Single substitutions in an antibody Fv against a Rhodobacterales GFA family protein

The target is a GFA family protein from Rhodobacterales: MDKPPLTVAYCHCEDCRRWTGAPVAAFAAFDRADVISQLPNAFSGAPGVERWTCPTCHAPLAAAFDYLPDQIYVPIGIVDQADTLLPEMHSHAGSALPWLHIDDDLPRANASARKALNTASK

The starting Fv is: VH: QVQLVQSGPEVKKPGASVKVSCKASGYTSSSYRISWVRQAPGQGLEWLGWIKLNFGVTNYAQKFQGRVTMTTDTSTSTASMELRSLRSDDTAVYYCARLVYILIITPSTYFEIWFDPWGQGTLVTVSS VL: DIQMTQSPVSLSASVGDRVTITCRASQSISKFLNWYQQKPGRAPKLLIYYASNLQTGGPSRFSGRGSETEFSLTISSLQPEDFATYYCQQYRRLPLTFGQGTKLEIK

Here is the predicted structure of the unmutated complex.
């Protein structure tokens, strides 16, 4: 069975901007088996999406998608070792804010927000 | 129990290349990172880099950038490390090790990283 | 790169002694530090992770402490099987780096 790889990606989609409050988000995908967490109760803003926020500081903690049940997605900005989580691609690049310029040679994809982090071949 | 079995010892001349292989057994997943760490005789440990088994994404320590290539063959669960332009100070035991990588989300978000298990080591001797 | 400096380079001690080995980081690494034990002719083995957590199945006489730049490994009552070389290893930043090692010899 092909599993999506652990991937670090920028996500330019509007849903990610709204949830994080940043002009672009970046997420790391982890296998759930490699995650140890005492997450609060999830909330669902859309069918097939679970999200967790910190009950104390309200920061985004994690998201999960029903079409990728073995993975959990974490905003890299809350990770203490964030500088070791190098982005590998831009997802939803067509939705990027027109004034946002990130100078790199990473692949750009127009995949949907819900598929952004599982697009390994772009 | 997961095991990493490495290829046998190598003797090389300066300027040559060496390729060391590392076969994983007892795994059902190919999502792990394999790291390479070396130990010169009587010396400490030095990390060379890692490779993700499932797509071959690599991260090399800057010291070895340009001289090292790491590859995978997912059909045989084998990782390989090639070190080029060998010098006498490249003489060392070369270990492969699974990089355990575990995310902790609460009360703060960080990940744990350690090497477990290790292969048995491969002695590479570079001499004229 | 983050440089890890261990002290002492070697030491000798008797069975039953309390032994402390130190490790200093060139910059803050929070608690992102592991300790490994390596016996002659064998690969290193994880002892302590996250500065102070004993690996499952490890002997309770081993303990770790410290944060930021100063760390130590303590063996509360030295046993004959504890002669080995001990390495600290940081995982705050890439490249992953090790201390130069501390060789513990039993008198």
């Amino acid at each position: 069975m092909d599993k999506p790889p652990l991937t670090v990606a920028y996500c330019h989609c509007e849903d990610c901007r709204r949830w994080t409050g940043a002009p672009v988000a970046a997420f790391a995908a982890f296998d759930r088996a490699d995650v140890i967490s005492q997450l609060p109760n999830a909330f669902s803003g859309a069918p097939g999406v679970e999200r967790w926020t910190c009950p104390t500081c309200h920061a985004p903690l994690a998201a999960a998608f029903d079409y990728l049940p073995d993975q959990i997605y974490v905003p890299i900005g809350i990770v203490d070792q964030a500088d070791t989580l190098l982005p590998e691609m831009h997802s939803h690049a067509g939705s990027a804010l027109p004034w946002l310029h990130i100078d790199d040679d990473l692949p750009r994809a127009n995949a949907s927000a819900r598929k952004a982090l599982n697009t390994a071949s772009k | 129990q997961v095991q990493l079995v490495q290829s046998g010892p190598e003797v090389k001349k300066p300027g040559a290349s060496v390729k060391v292989s590392c076969k994983a057994s007892g795994y059902t997943s190919s999502s792990y990172r394999i790291s390479w760490v070396r130990q010169a005789p009587g010396q400490g440990l030095e990390w060379l880099g890692w490779i993700k088994l499932n797509f071959g994404v690599t991260n090399y320590a800057q010291k070895f950038q340009g001289r090292v290539t790491m590859t995978t063959d997912t059909s045989t669960s084998t990782a390989s490390m090639e070190l080029r332009s060998l010098r006498s100070d490249d003489t060392a035991v070369y270990y492969c090790a699974r990089l355990v990588y575990i995310l902790i989300i609460t009360p703060s978000t960080y990940f744990e990283i350690w090497f477990d298990p290790w292969g048995q080591g491969t002695l590479v001797t570079v001499s004229s | 790169d983050i440089q890890m400096t261990q002290s002492p380079v070697s030491l000798s001690a008797s069975v039953g002694d309390r032994v402390t080995i130190t490790c200093r980081a060139s910059q803050s690494i929070s608690k992102f530090l592991n300790w490994y034990q390596q016996k002659p002719g064998r690969a290193p083995k994880l002892l302590i992770y996250y500065a102070s957590n004993l690996q499952t199945g490890g002997p309770s006489r081993f303990s770790g402490r410290g944060s930021e730049t100063e760390f130590s490994l303590t063996i509360s009552s030295l046993q004959p099987e504890d002669f080995a070389t001990y390495y600290c290893q940081q995982y705050r930043r890439l490249p992953l780096t090790f201390g130069q090692g501390t060789k513990l010899e039993i008198k």

Heavy and light chain residues carry the prefixes H: and L: and are numbered sequentially along each chain; unprefixed residues belong to the target. All structures and binding effects come from computed models, not from measurement.

The site combines a hydrophobic patch, including F30, V35, L39, I78 and V79, with a more polar stretch from D80 to E88. In the starting design, CDR-H3 covers the patch, the light chain meets D80, Q81, D83 and T84, and H:K52 forms a salt bridge with E88. Each variant is made from the running best and compared with it.

(1) N to M at position H:59, in CDR-H2, leaves the ranking about the same. The asparagine only grazes L86, whereas methionine packs against it. The nonpolar pairing is reasonable but brings no evident gain, and the starting design remains the running best.

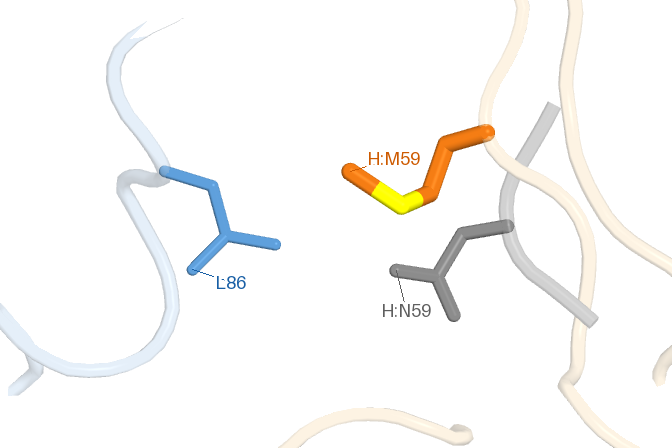
N to M at position H:59 beside L86, with the old side chain in gray, the new in orange and the target in blue. Only one of the repeated predictions is pictured each time, with dashes for its possible hydrogen bonds; the text counts only contacts that most of the models share.

(2) I to K at position H:105, in CDR-H3, is predicted to weaken binding. The isoleucine rests against V35, S37 and L39, while the lysine variant cannot be placed reliably. A charge is probably unwelcome on this largely nonpolar surface.

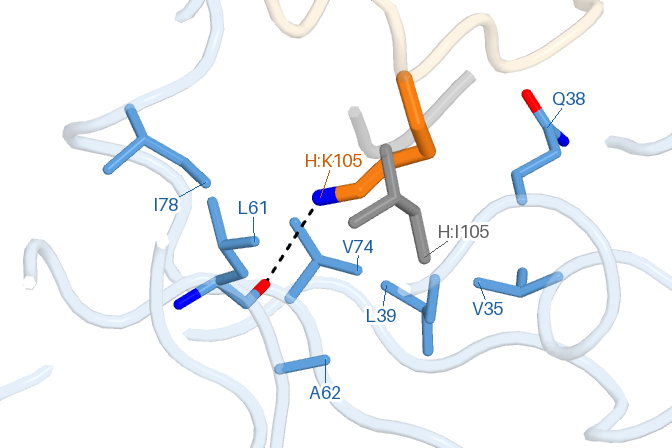
I to K at position H:105, with V35, Q38, L39, L61 and nearby target residues.

(3) Y to L at position L:91, in CDR-L3, ranks lower. The tyrosine makes only marginal contact with Q81, and the variant's pose is uncertain. So small a contact does not explain the loss; the ring may instead help support the neighboring binder loops.

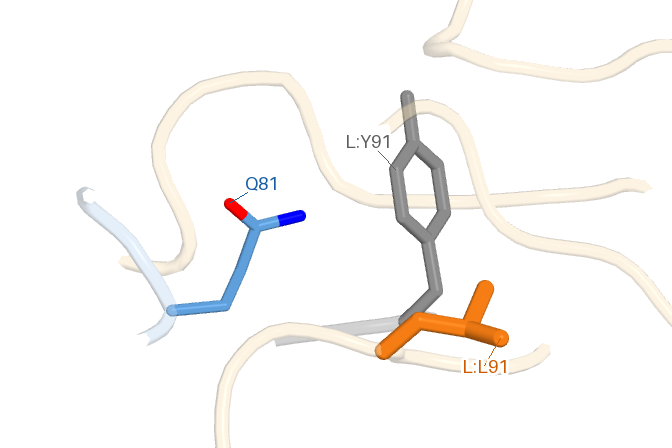
Y to L at position L:91, with Q81.

(4) I to D at position H:104, in CDR-H3, is about level by the score. Packing against I36 gives way to a glancing contact with Q38, and neighboring loop residues lose contacts with V35 and I36. Gains elsewhere, including a salt bridge from H:R98 to D2, may compensate.

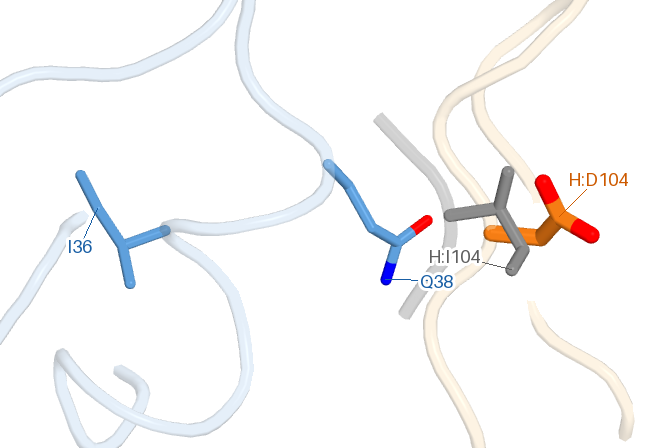
I to D at position H:104, with I36 and Q38.

(5) N to H at position H:54, in CDR-H2, is expected to leave affinity essentially unchanged. Neither side chain engages the target consistently, which fits the neutral result.

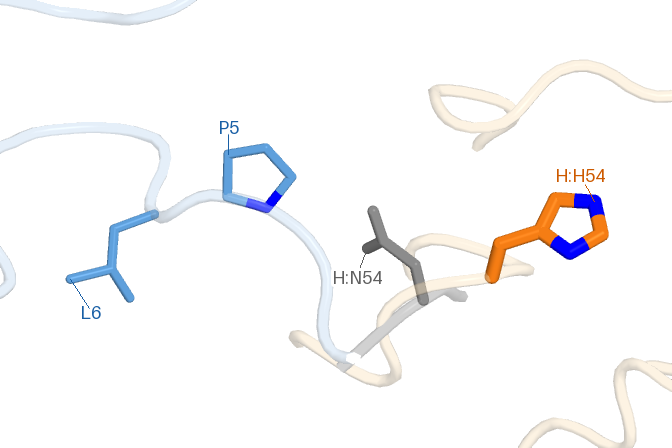
N to H at position H:54, with P5 and L6.

(6) S to F at position H:31, in CDR-H1, ranks alongside the running best. The serine's hydrogen bond to target D31 disappears, and the ring finds no lasting partner. That bond therefore seems to contribute little.

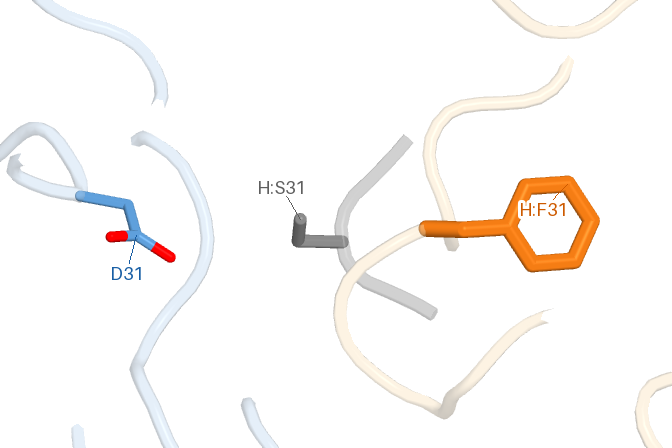
S to F at position H:31, with target D31.

(7) L to F at position H:103, in CDR-H3, makes no clear difference to predicted binding. Both residues lie against F30, V35 and V74, although backbone hydrogen bonding moves from D34 and I36 to Q38. The patch appears to accept either an aliphatic or an aromatic group.

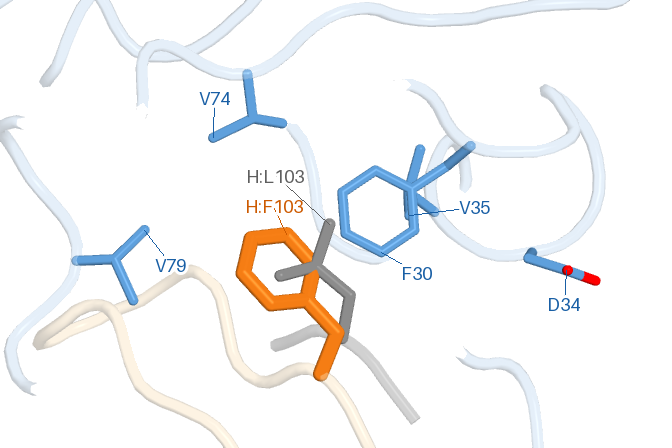
L to F at position H:103, with F30, D34, V35, V74 and V79.

(8) F to E at position H:111, in CDR-H3, is expected to reduce affinity sharply. The phenylalanine packs against V79, Q81 and L85, and its backbone bonds to Q81. No dependable pose emerges for the variant, but replacing nonpolar packing with a carboxylate that is costly to desolvate is a likely cause.

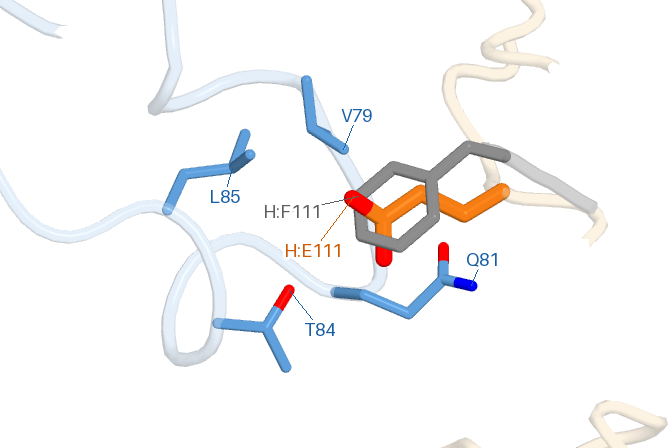
F to E at position H:111, with the variant overlaid on the earlier pose beside V79, Q81, T84 and L85.

(9) Y to H at position H:110, in CDR-H3, ranks higher and gives a new running best. Both rings lie against D80, so the local contact does not explain the gain. Elsewhere, H:Y101 gains packing and a hydrogen bond with T84, and H:S30 bonds to the K122 backbone, while some contacts with V35 and I36 lapse. The smaller ring may let the loop settle differently.

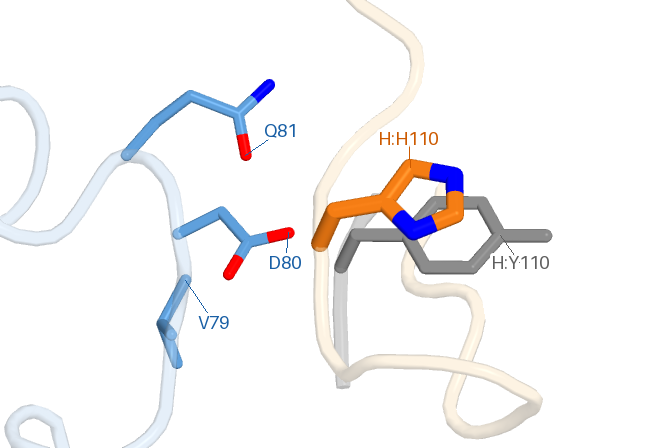
Y to H at position H:110, with V79, D80 and Q81.

(10) F to L at position H:111 is predicted to strengthen binding and is carried forward. In the running best, the ring contacts P5, F30, V79 and L85. Leucine trades P5 for packing against Q81 and keeps the rest, along with the backbone bond to Q81. The pose shifts, bringing H:F55 onto P5 and H:Y101 onto L85. Taken with the glutamate variant, this suggests that the position needs hydrophobicity but not a ring.

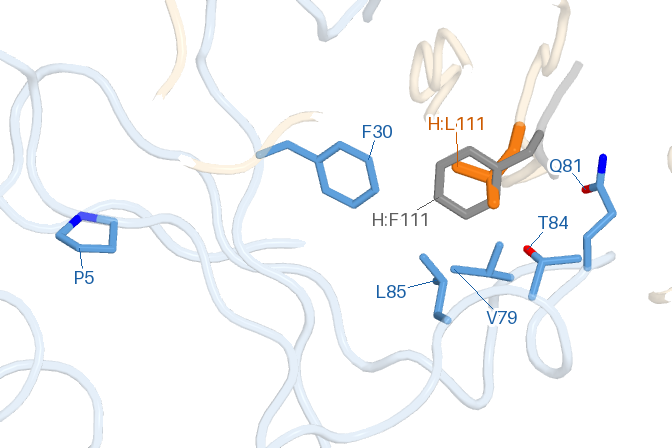
F to L at position H:111, with P5, F30, V79, Q81, T84 and L85.

(11) S to D at position H:30, in CDR-H1, ranks about the same and is not retained. The serine now only brushes K3, P4 and P5, and aspartate holds no stable contact. Its neighbor H:S31 loses its packing against target L6 at no apparent cost.

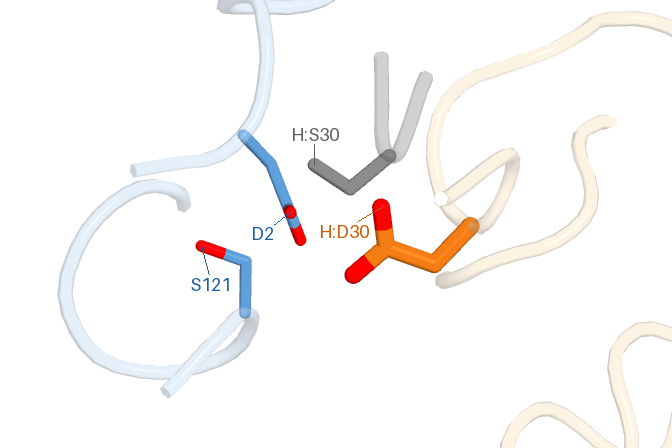
S to D at position H:30, with the old binder overlaid on the new pose beside D2 and S121.

(12) S to N at position H:31 is superior by the score and joins the running best. Either residue packs against target L6, but the pose shifts: H:R98, H:V100 and H:Y101 engage D2, while H:F55 leaves P5 and H:I102 leaves D34 and I36. The benefit may come from this repositioning more than from the asparagine's own contact.

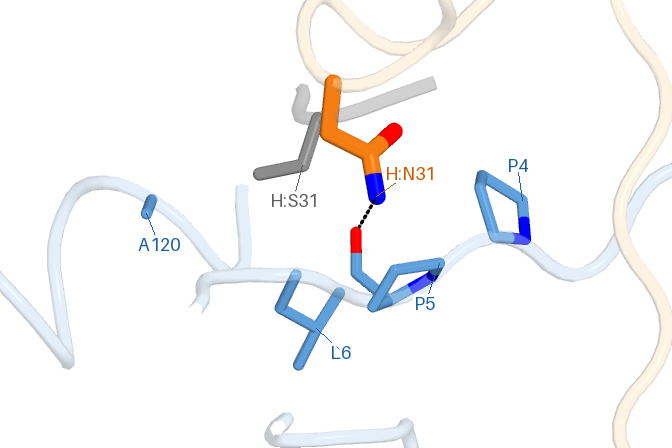
S to N at position H:31, with P4, P5, L6 and A120.

(13) S to W at position H:108, in CDR-H3, is inferior by the score. A hydrogen bond to D80 persists, but the binder moves, and H:R98, H:V100 and H:Y101 lose contacts with D2. The bulky indole may force this shift, which a new salt bridge from H:R33 to E88 apparently does not offset.

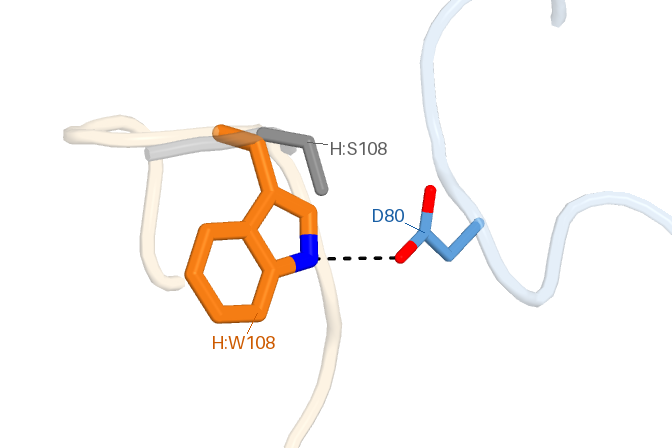
S to W at position H:108, with D80.

(14) V to N at position H:57, in CDR-H2, is expected to reduce affinity. Both residues sit against E88, so the contacts leave the result unexplained. Valine may better suit the nonpolar stem of the glutamate.

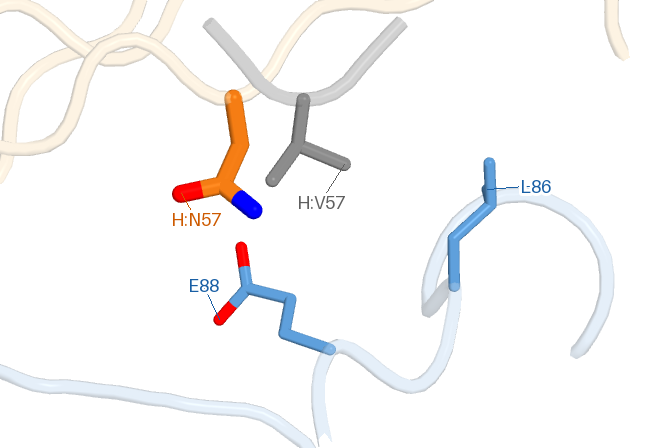
V to N at position H:57, with L86 and E88.

(15) F to R at position H:55, in CDR-H2, ranks far lower. The phenylalanine has no persistent target contact at this stage, whereas arginine forms a salt bridge with E88, and H:R98 gains another with D2. However, H:Y101 loses its backbone bonds to D2 and K3, as does H:L103 to Q38. These losses may outweigh the added ion pairs, especially as H:K52 already pairs with E88 in the running best.

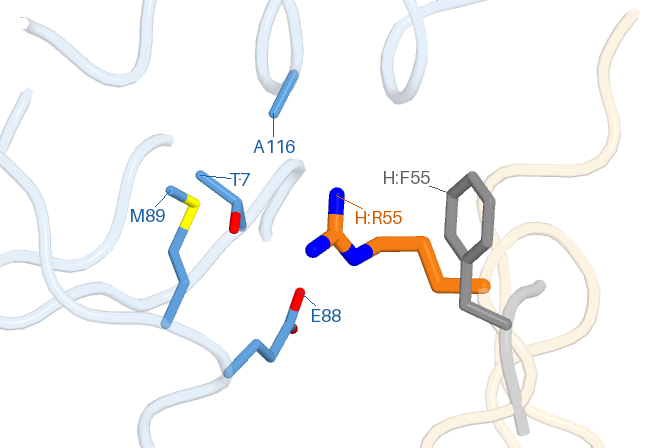
F to R at position H:55, with T7, E88, M89 and A116.

The best design overall is variant 12, which combines Y to H at position H:110, F to L at position H:111 and S to N at position H:31. It ranks far higher than the start, and its interface is modelled with confidence.

Its sequence is: VH: QVQLVQSGPEVKKPGASVKVSCKASGYTSSNYRISWVRQAPGQGLEWLGWIKLNFGVTNYAQKFQGRVTMTTDTSTSTASMELRSLRSDDTAVYYCARLVYILIITPSTHLEIWFDPWGQGTLVTVSS VL: DIQMTQSPVSLSASVGDRVTITCRASQSISKFLNWYQQKPGRAPKLLIYYASNLQTGGPSRFSGRGSETEFSLTISSLQPEDFATYYCQQYRRLPLTFGQGTKLEIK

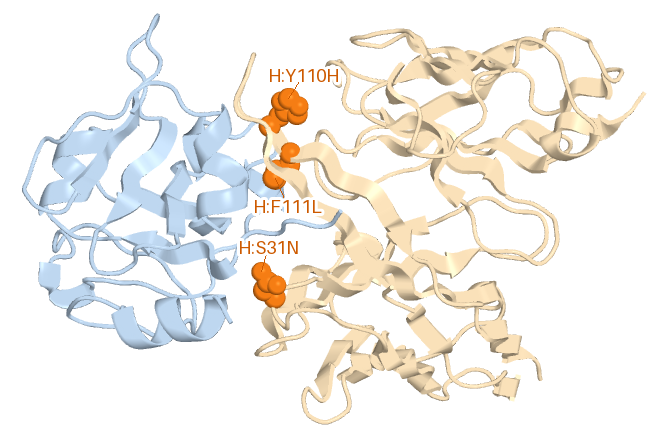
The final complex, with the target in pale blue, the binder in pale orange and the side chains that differ from the start as orange spheres.

For this target, the predictions favor an interface carried by CDR-H3, with hydrophobic side chains at three positions: leucine or phenylalanine at H:103 against F30 and V35, isoleucine at H:105 against L39 and L61, and leucine at H:111 against V79 and L85. Backbone hydrogen bonds hold the loop along the target, from H:Y101 to D2 and K3, from H:T109 to D80 and from H:L111 to Q81. Beside D80, the smaller of the residues tried is preferred, histidine at H:110 and serine at H:108.

Around this core, the predictions favor asparagine at H:31 against target L6, valine at H:57 beside the salt bridge between H:K52 and E88, and tyrosine at L:91 near Q81. They disfavor lysine at H:105, glutamate at H:111, tryptophan at H:108 and arginine at H:55. More generally, they argue against placing charge on the hydrophobic anchors or adding salt bridges at the expense of the loop's backbone bonds near the target's N-terminus.